Designing a minibinder against an SCP-2 family protein

A loop asparagine stands out in the largely hydrophobic site on this target, an SCP-2 sterol transfer family protein from Pseudoruegeria. The starting design, a 63-residue minibinder, hydrogen-bonded to it from helix 1 and laid helix 3 against the nonpolar surface. All structures and binding outcomes here were computed, not measured.

Target sequence: MSEFIEKVVNGFNKNLGGKEIDASFKFVFPEGTVLVDQSGAREEDGPADCTLTMKSETFIGLIKGEVNPAKAFMLGKIKISGNVMQARKLGELLG

Starting binder: MSASAAGLTPKERRADRARERFVRDQLREFPGDPAIVRMFRDDPDATRRLFPLHLLIRLYRGQ

The predicted pose of the binder on its target:
């Protein structure tokens, strides 16, 4: 597991505790794949409800607030596929 | 919310409001960027794809 992937896994797991999500999300990076679901985050490449593909530097910029998600998507830096309706439940928990 | 979306369920209306708030926040970060305004206005599927990412980033950041 690369240092970047380990950081992503640990970062999600730090703040997932006690929250309910009703879908699985897969982040695909050149360094590897992170699966995020109700059980937490882990390095795993398998089926997921929603798949998000980007370079590690794009993800790092997003979490630092240096990269605007809408702009990055418009520029083709982020690809999102799958069943996006599942994010509605997560939005209710965070919002 | 558009007039063509009349008859939305309460669940769909809640999702629309959260999406509208997300769009408003993005526009406040980058005022006067017409490409971003056009994307959100003209392509609601782009917004629906971006909203999960936005929420996951907030989750990661503890927000």

Each step mutated the incumbent, meaning the best binder so far, and was judged against it.

Step 1 was Asp16Asn, and the complex was predicted to be about as stable as before. This helix 1 position went from no steady contact to grazing target Arg88, apparently too little to matter. The incumbent stayed.

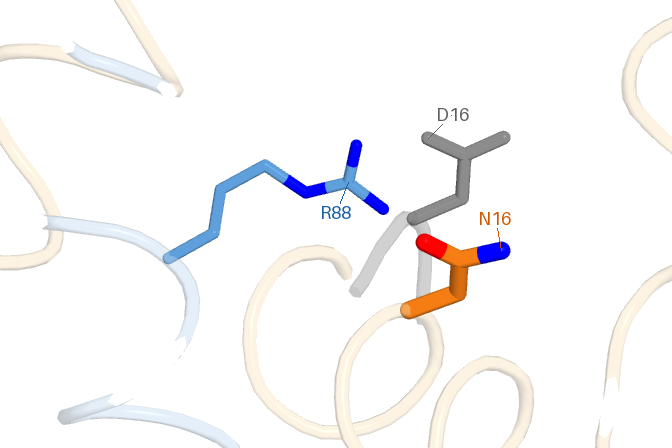
Asp16Asn near target Arg88, with the old side chain gray, the new one orange and the target residue blue. Dashes in these pictures mark polar contacts in a single prediction; the text counts only contacts that most of the models share.

Step 2 combined Arg48Gln and Pro52Leu in helix 3, and computationally this binder bound far better than the incumbent. Binder Gln48 settled against target Val84 and Met85, where arginine had only brushed Val84. Binder Leu52 kept proline's contacts with target Val84 and Ala87 and reached Phe25 and Cys50. Leucine plausibly filled more hydrophobic space and suited the helix better, though neither mutation was tested alone. Both were kept.

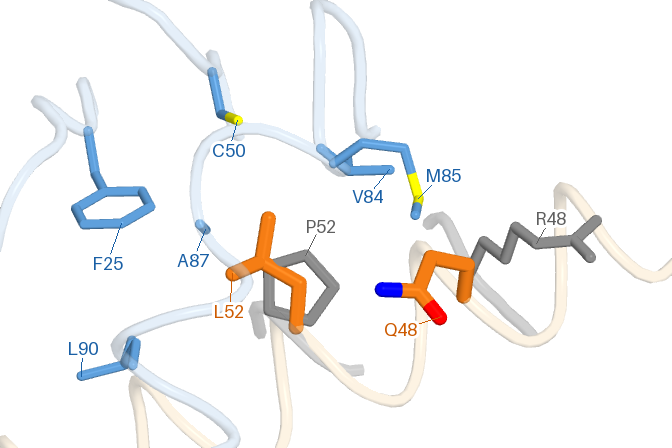
Pro52Leu and Arg48Gln with target Phe25, Cys50, Val84, Met85 and Ala87.

For step 3, Tyr60Phe, predicted binding persisted essentially unchanged. Removing this helix 3 hydroxyl cost a hydrogen bond to the backbone of target Lys7, but the ring still lay against target Val8, Gly11, Phe12, Phe59 and Ile63. The ring seemed to be what counted. Tyrosine stayed.

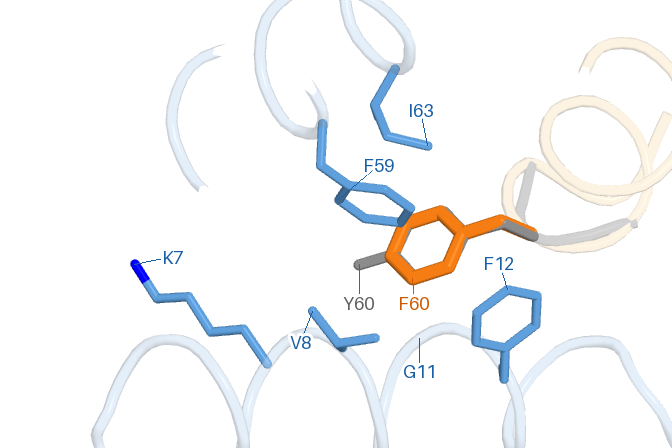
Tyr60Phe among target Lys7, Val8, Phe12, Phe59 and Ile63.

The short version for step 4, Leu8Asp with Lys11Asn: no expected change in binding. The binder's loop position 8 lost a faint touch on target Arg88, while Asn11 in helix 1 rested on target Glu92 as lysine had. Neither was kept.

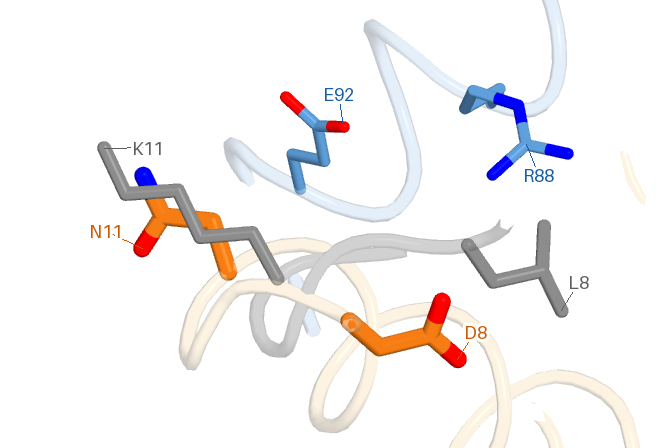
Lys11Asn and Leu8Asp with target Arg88 and Glu92.

With Glu20Arg in helix 1 and Pro44Glu in helix 3, step 5 gave a complex predicted to be more stable. Neither position steadily touched the target before or after, so the contacts did not explain it. An effect on the binder's own helices was one possibility. Both carried forward.

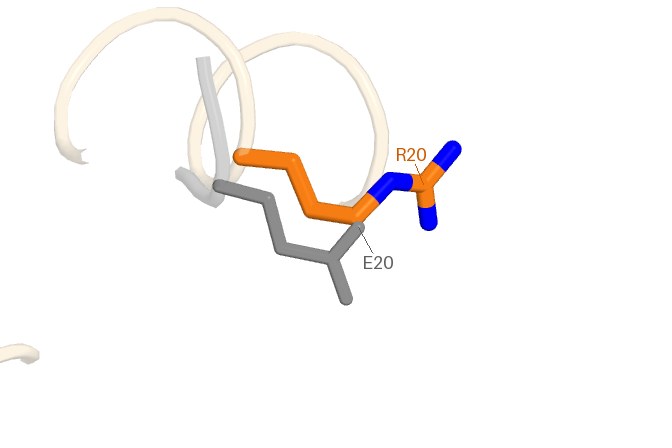
Glu20Arg, with no target residue close enough to draw.

In step 6, the binder carrying Arg14Ser and Gln26Arg in helix 1 was computed to bind far worse. Binder position 14 lost its hydrogen bond to the backbone of target Glu92. Binder Gln26 had hydrogen-bonded to target Asn68 and the Ala70 backbone, whereas arginine merely skimmed Asn68 and Pro69. Either loss could have been responsible, and both mutations were dropped.

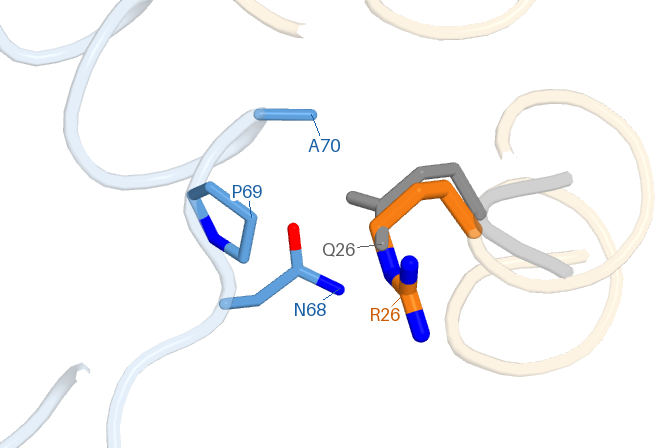
Gln26Arg beside target Asn68, Pro69 and Ala70.

Step 7 tried Tyr60Phe on the newer incumbent, and modelled binding again held level. The ring kept its neighbors and the bond to target Lys7 disappeared, supporting the idea that the hydroxyl was dispensable. The incumbent stood.

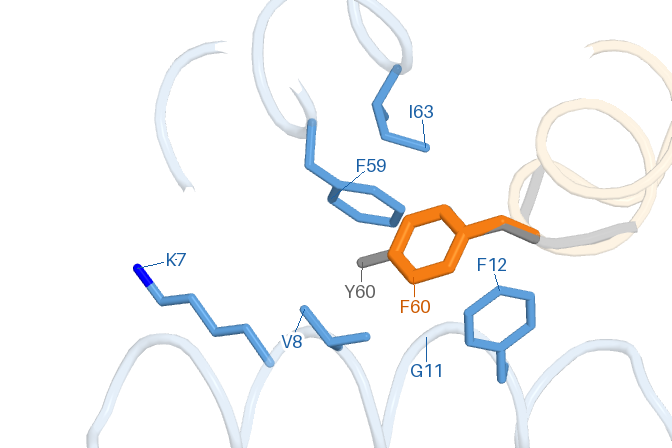
Tyr60Phe with target Lys7, Gly11, Phe12 and Phe59.

Step 8, Phe30Leu, came down to better predicted binding. Both side chains, in the loop after helix 1, leaned on target Asn68 and Lys71, so the contacts offered no clear reason. Perhaps a smaller side chain sat more easily against these polar residues. Leucine was adopted.

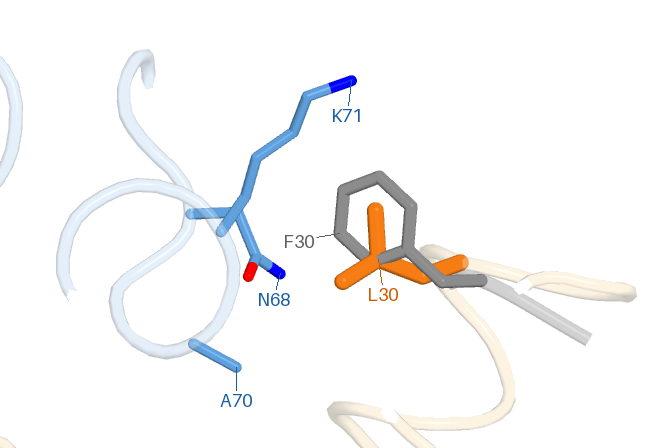
Phe30Leu near target Asn68, Ala70 and Lys71.

Once the binder acquired Gln26Asn and Leu59Tyr in step 9, the modelled complex was far less stable. The shorter binder Asn26 still bonded to target Asn68 but no longer reached Pro69 or the Ala70 backbone. In helix 3, Tyr59 retained target Phe12, Leu16 and Lys19 but lost Leu94. Shorter reach, a bulkier ring or both may have hurt, and the pair was discarded.

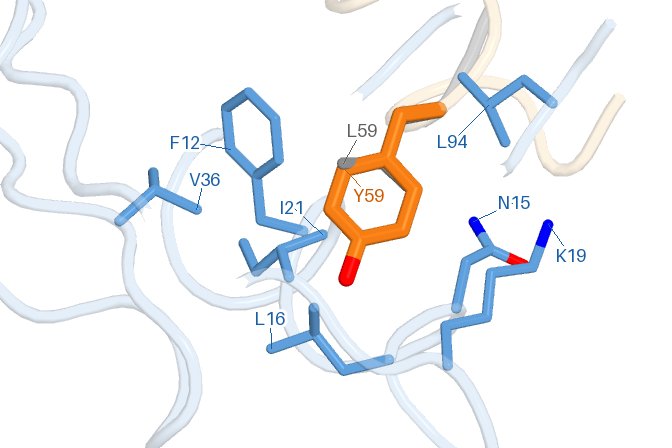
Leu59Tyr with target Phe12, Leu16, Lys19 and Leu94.

Step 10 brought Glu29Tyr and Asp45Met, which computationally bound much less favorably. Binder Glu29 in helix 1 had hydrogen-bonded to target Asn68, which tyrosine hardly contacted. Met45 in helix 3 made fuller contact with target Val84. The lost bond was a plausible cause, though not isolated, and neither mutation survived.

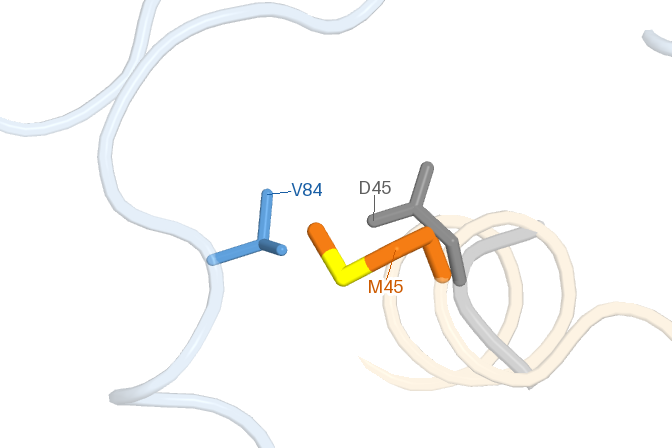
Asp45Met beside target Val84.

For the Glu12Gln and Leu30Asn variant in step 11, predicted binding improved. Gln12 in helix 1 removed a negative charge near target Glu92, and the binder's loop Asn30 traded packing for a hydrogen bond to target Asn68. Reduced repulsion and better polar pairing could each have helped. Both joined the incumbent.

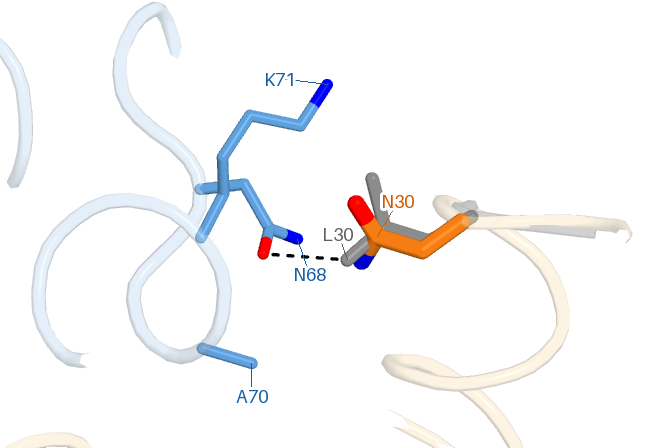
Leu30Asn near target Asn68, Ala70 and Lys71.

In brief, step 12, Ala18Asp with Asp45Ala, left expected binding about the same. Asp18 in helix 1 gave up alanine's contact with target Gly95, while binder position 45 still only grazed target Val84. Both positions looked tolerant of these swaps, and the incumbent remained.

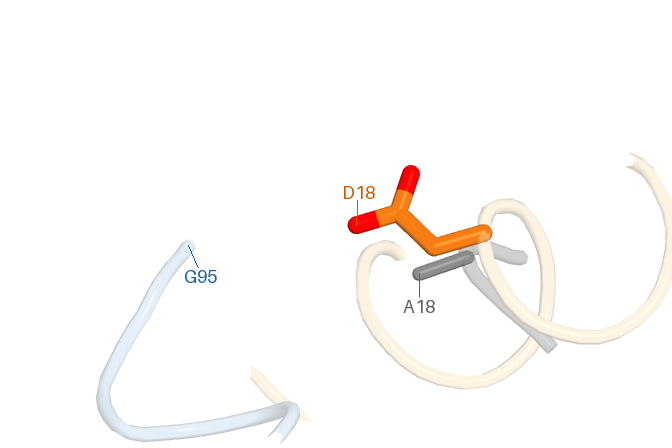
Ala18Asp with target Gly95.

Given Asn30Tyr and Leu56Arg in step 13, the complex was predicted to be less stable. Binder Tyr30 touched target Asn68 without the hydrogen bond. Arg56 in helix 3 stayed against target Phe25 and Phe27 but lost target Leu52 and Leu90. A charge in such greasy surroundings was probably costly, though the two effects could not be separated. Both mutations were rejected.

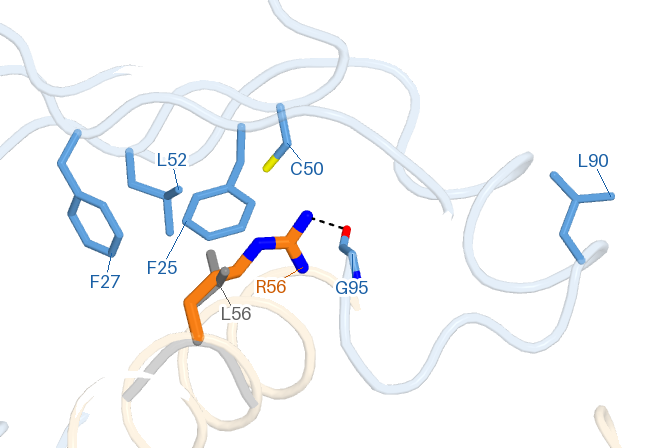
Leu56Arg among target Phe25, Phe27, Leu52 and Leu90.

Step 14 put Leu50His and Ile57Lys into helix 3, and computed binding was far poorer. Binder Leu50 had covered target Pro69, Ala70 and Phe73, and binder Ile57 had met target Phe59, Leu62 and Ile63. The variant could not be placed reliably, so its contacts were unknown. Polar side chains presumably suited one or both patches badly, and the incumbent held.

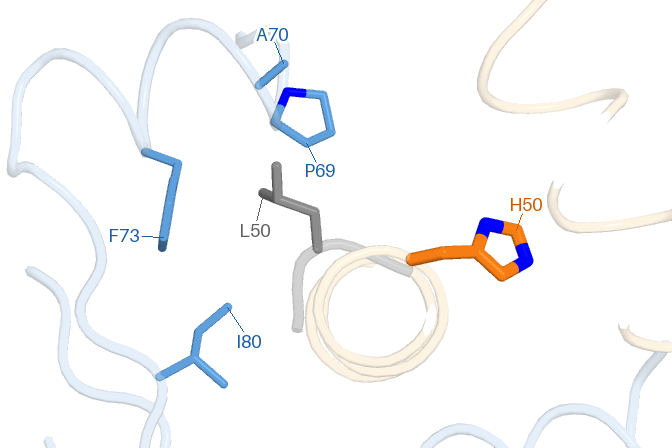
Leu50His laid onto the earlier design's pose, with target Pro69, Ala70, Phe73 and Ile80.

For step 15, Leu55Phe with Arg61Lys in helix 3, predicted binding deteriorated. Binder Lys61 preserved arginine's contacts with target Ile63. Binder Phe55 gained target Ile21 but lost Gly91, and neighboring binder Leu56 came away from target Leu90. The larger ring may have disturbed the local fit, but it was not tested alone. Neither was kept.

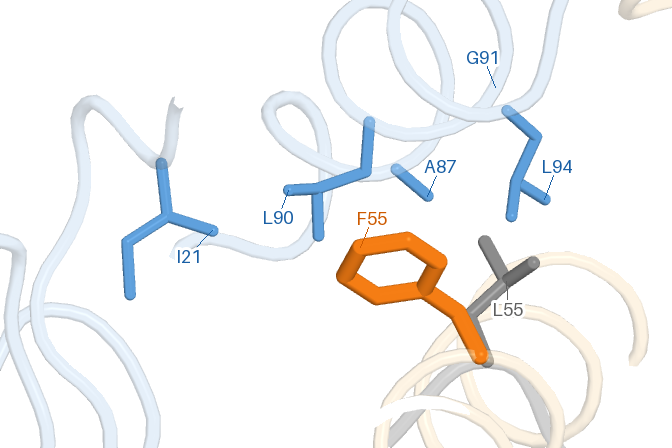
Leu55Phe with target Ile21, Leu90, Gly91 and Leu94.

The upshot of step 16, Arg49Phe with Leu52Val in helix 3, was little change in predicted binding. Binder Phe49 exchanged hydrogen bonds to the backbones of target Ile80 and Gly82 for broader packing, extending to Val84 and Ala87. Binder Val52 lost target Phe25 and Cys50 but picked up Leu90. Gains and losses may have cancelled, and the incumbent stayed.

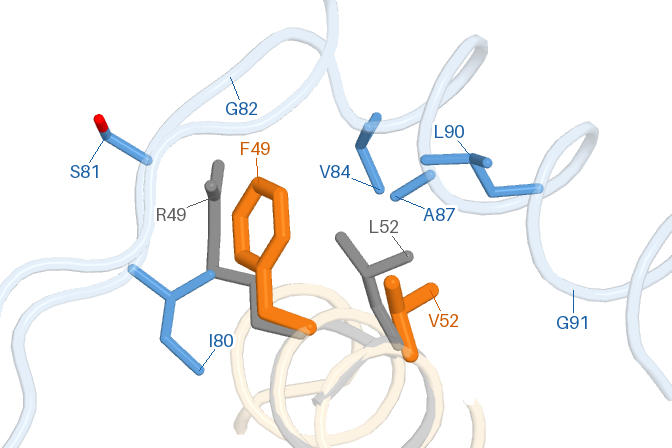
Arg49Phe and Leu52Val with target Ile80, Gly82, Val84, Ala87 and Leu90.

The best design overall came from step 11, carrying Glu12Gln, Glu20Arg, Phe30Asn, Pro44Glu, Arg48Gln and Pro52Leu. It was predicted to bind far better than the start, with a confidently modelled interface.

Final binder: MSASAAGLTPKQRRADRARRRFVRDQLRENPGDPAIVRMFRDDEDATQRLFLLHLLIRLYRGQ

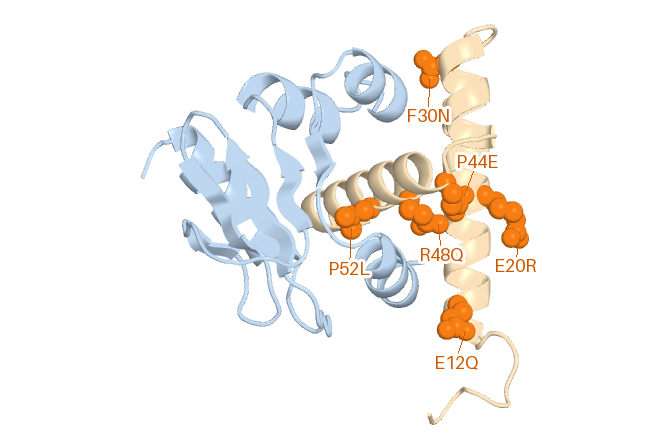
The final complex, with the target pale blue, the binder pale orange and side chains that differ from the start as orange spheres.

For this target, the predictions favored a hydrophobic face on binder helix 3: leucines at 50, 52, 53, 55, 56 and 59, isoleucine at 57, and tyrosine or phenylalanine at 60. Binder Ile36, Met39 and Phe40 extended that surface over the target helix bearing Ala70 and Phe73. Around target Asn68, they favored hydrogen-bonding partners, namely binder Gln26, Glu29 and Asn30, and near target Glu92 a neutral residue at binder position 12.

The warnings all came from paired mutations, so they were less certain. On the binder, the predictions argued against polar or charged residues at 50, 56 and 57, aromatic replacements at 29, 30, 55 and 59, and either shortening Gln26 or swapping it for arginine.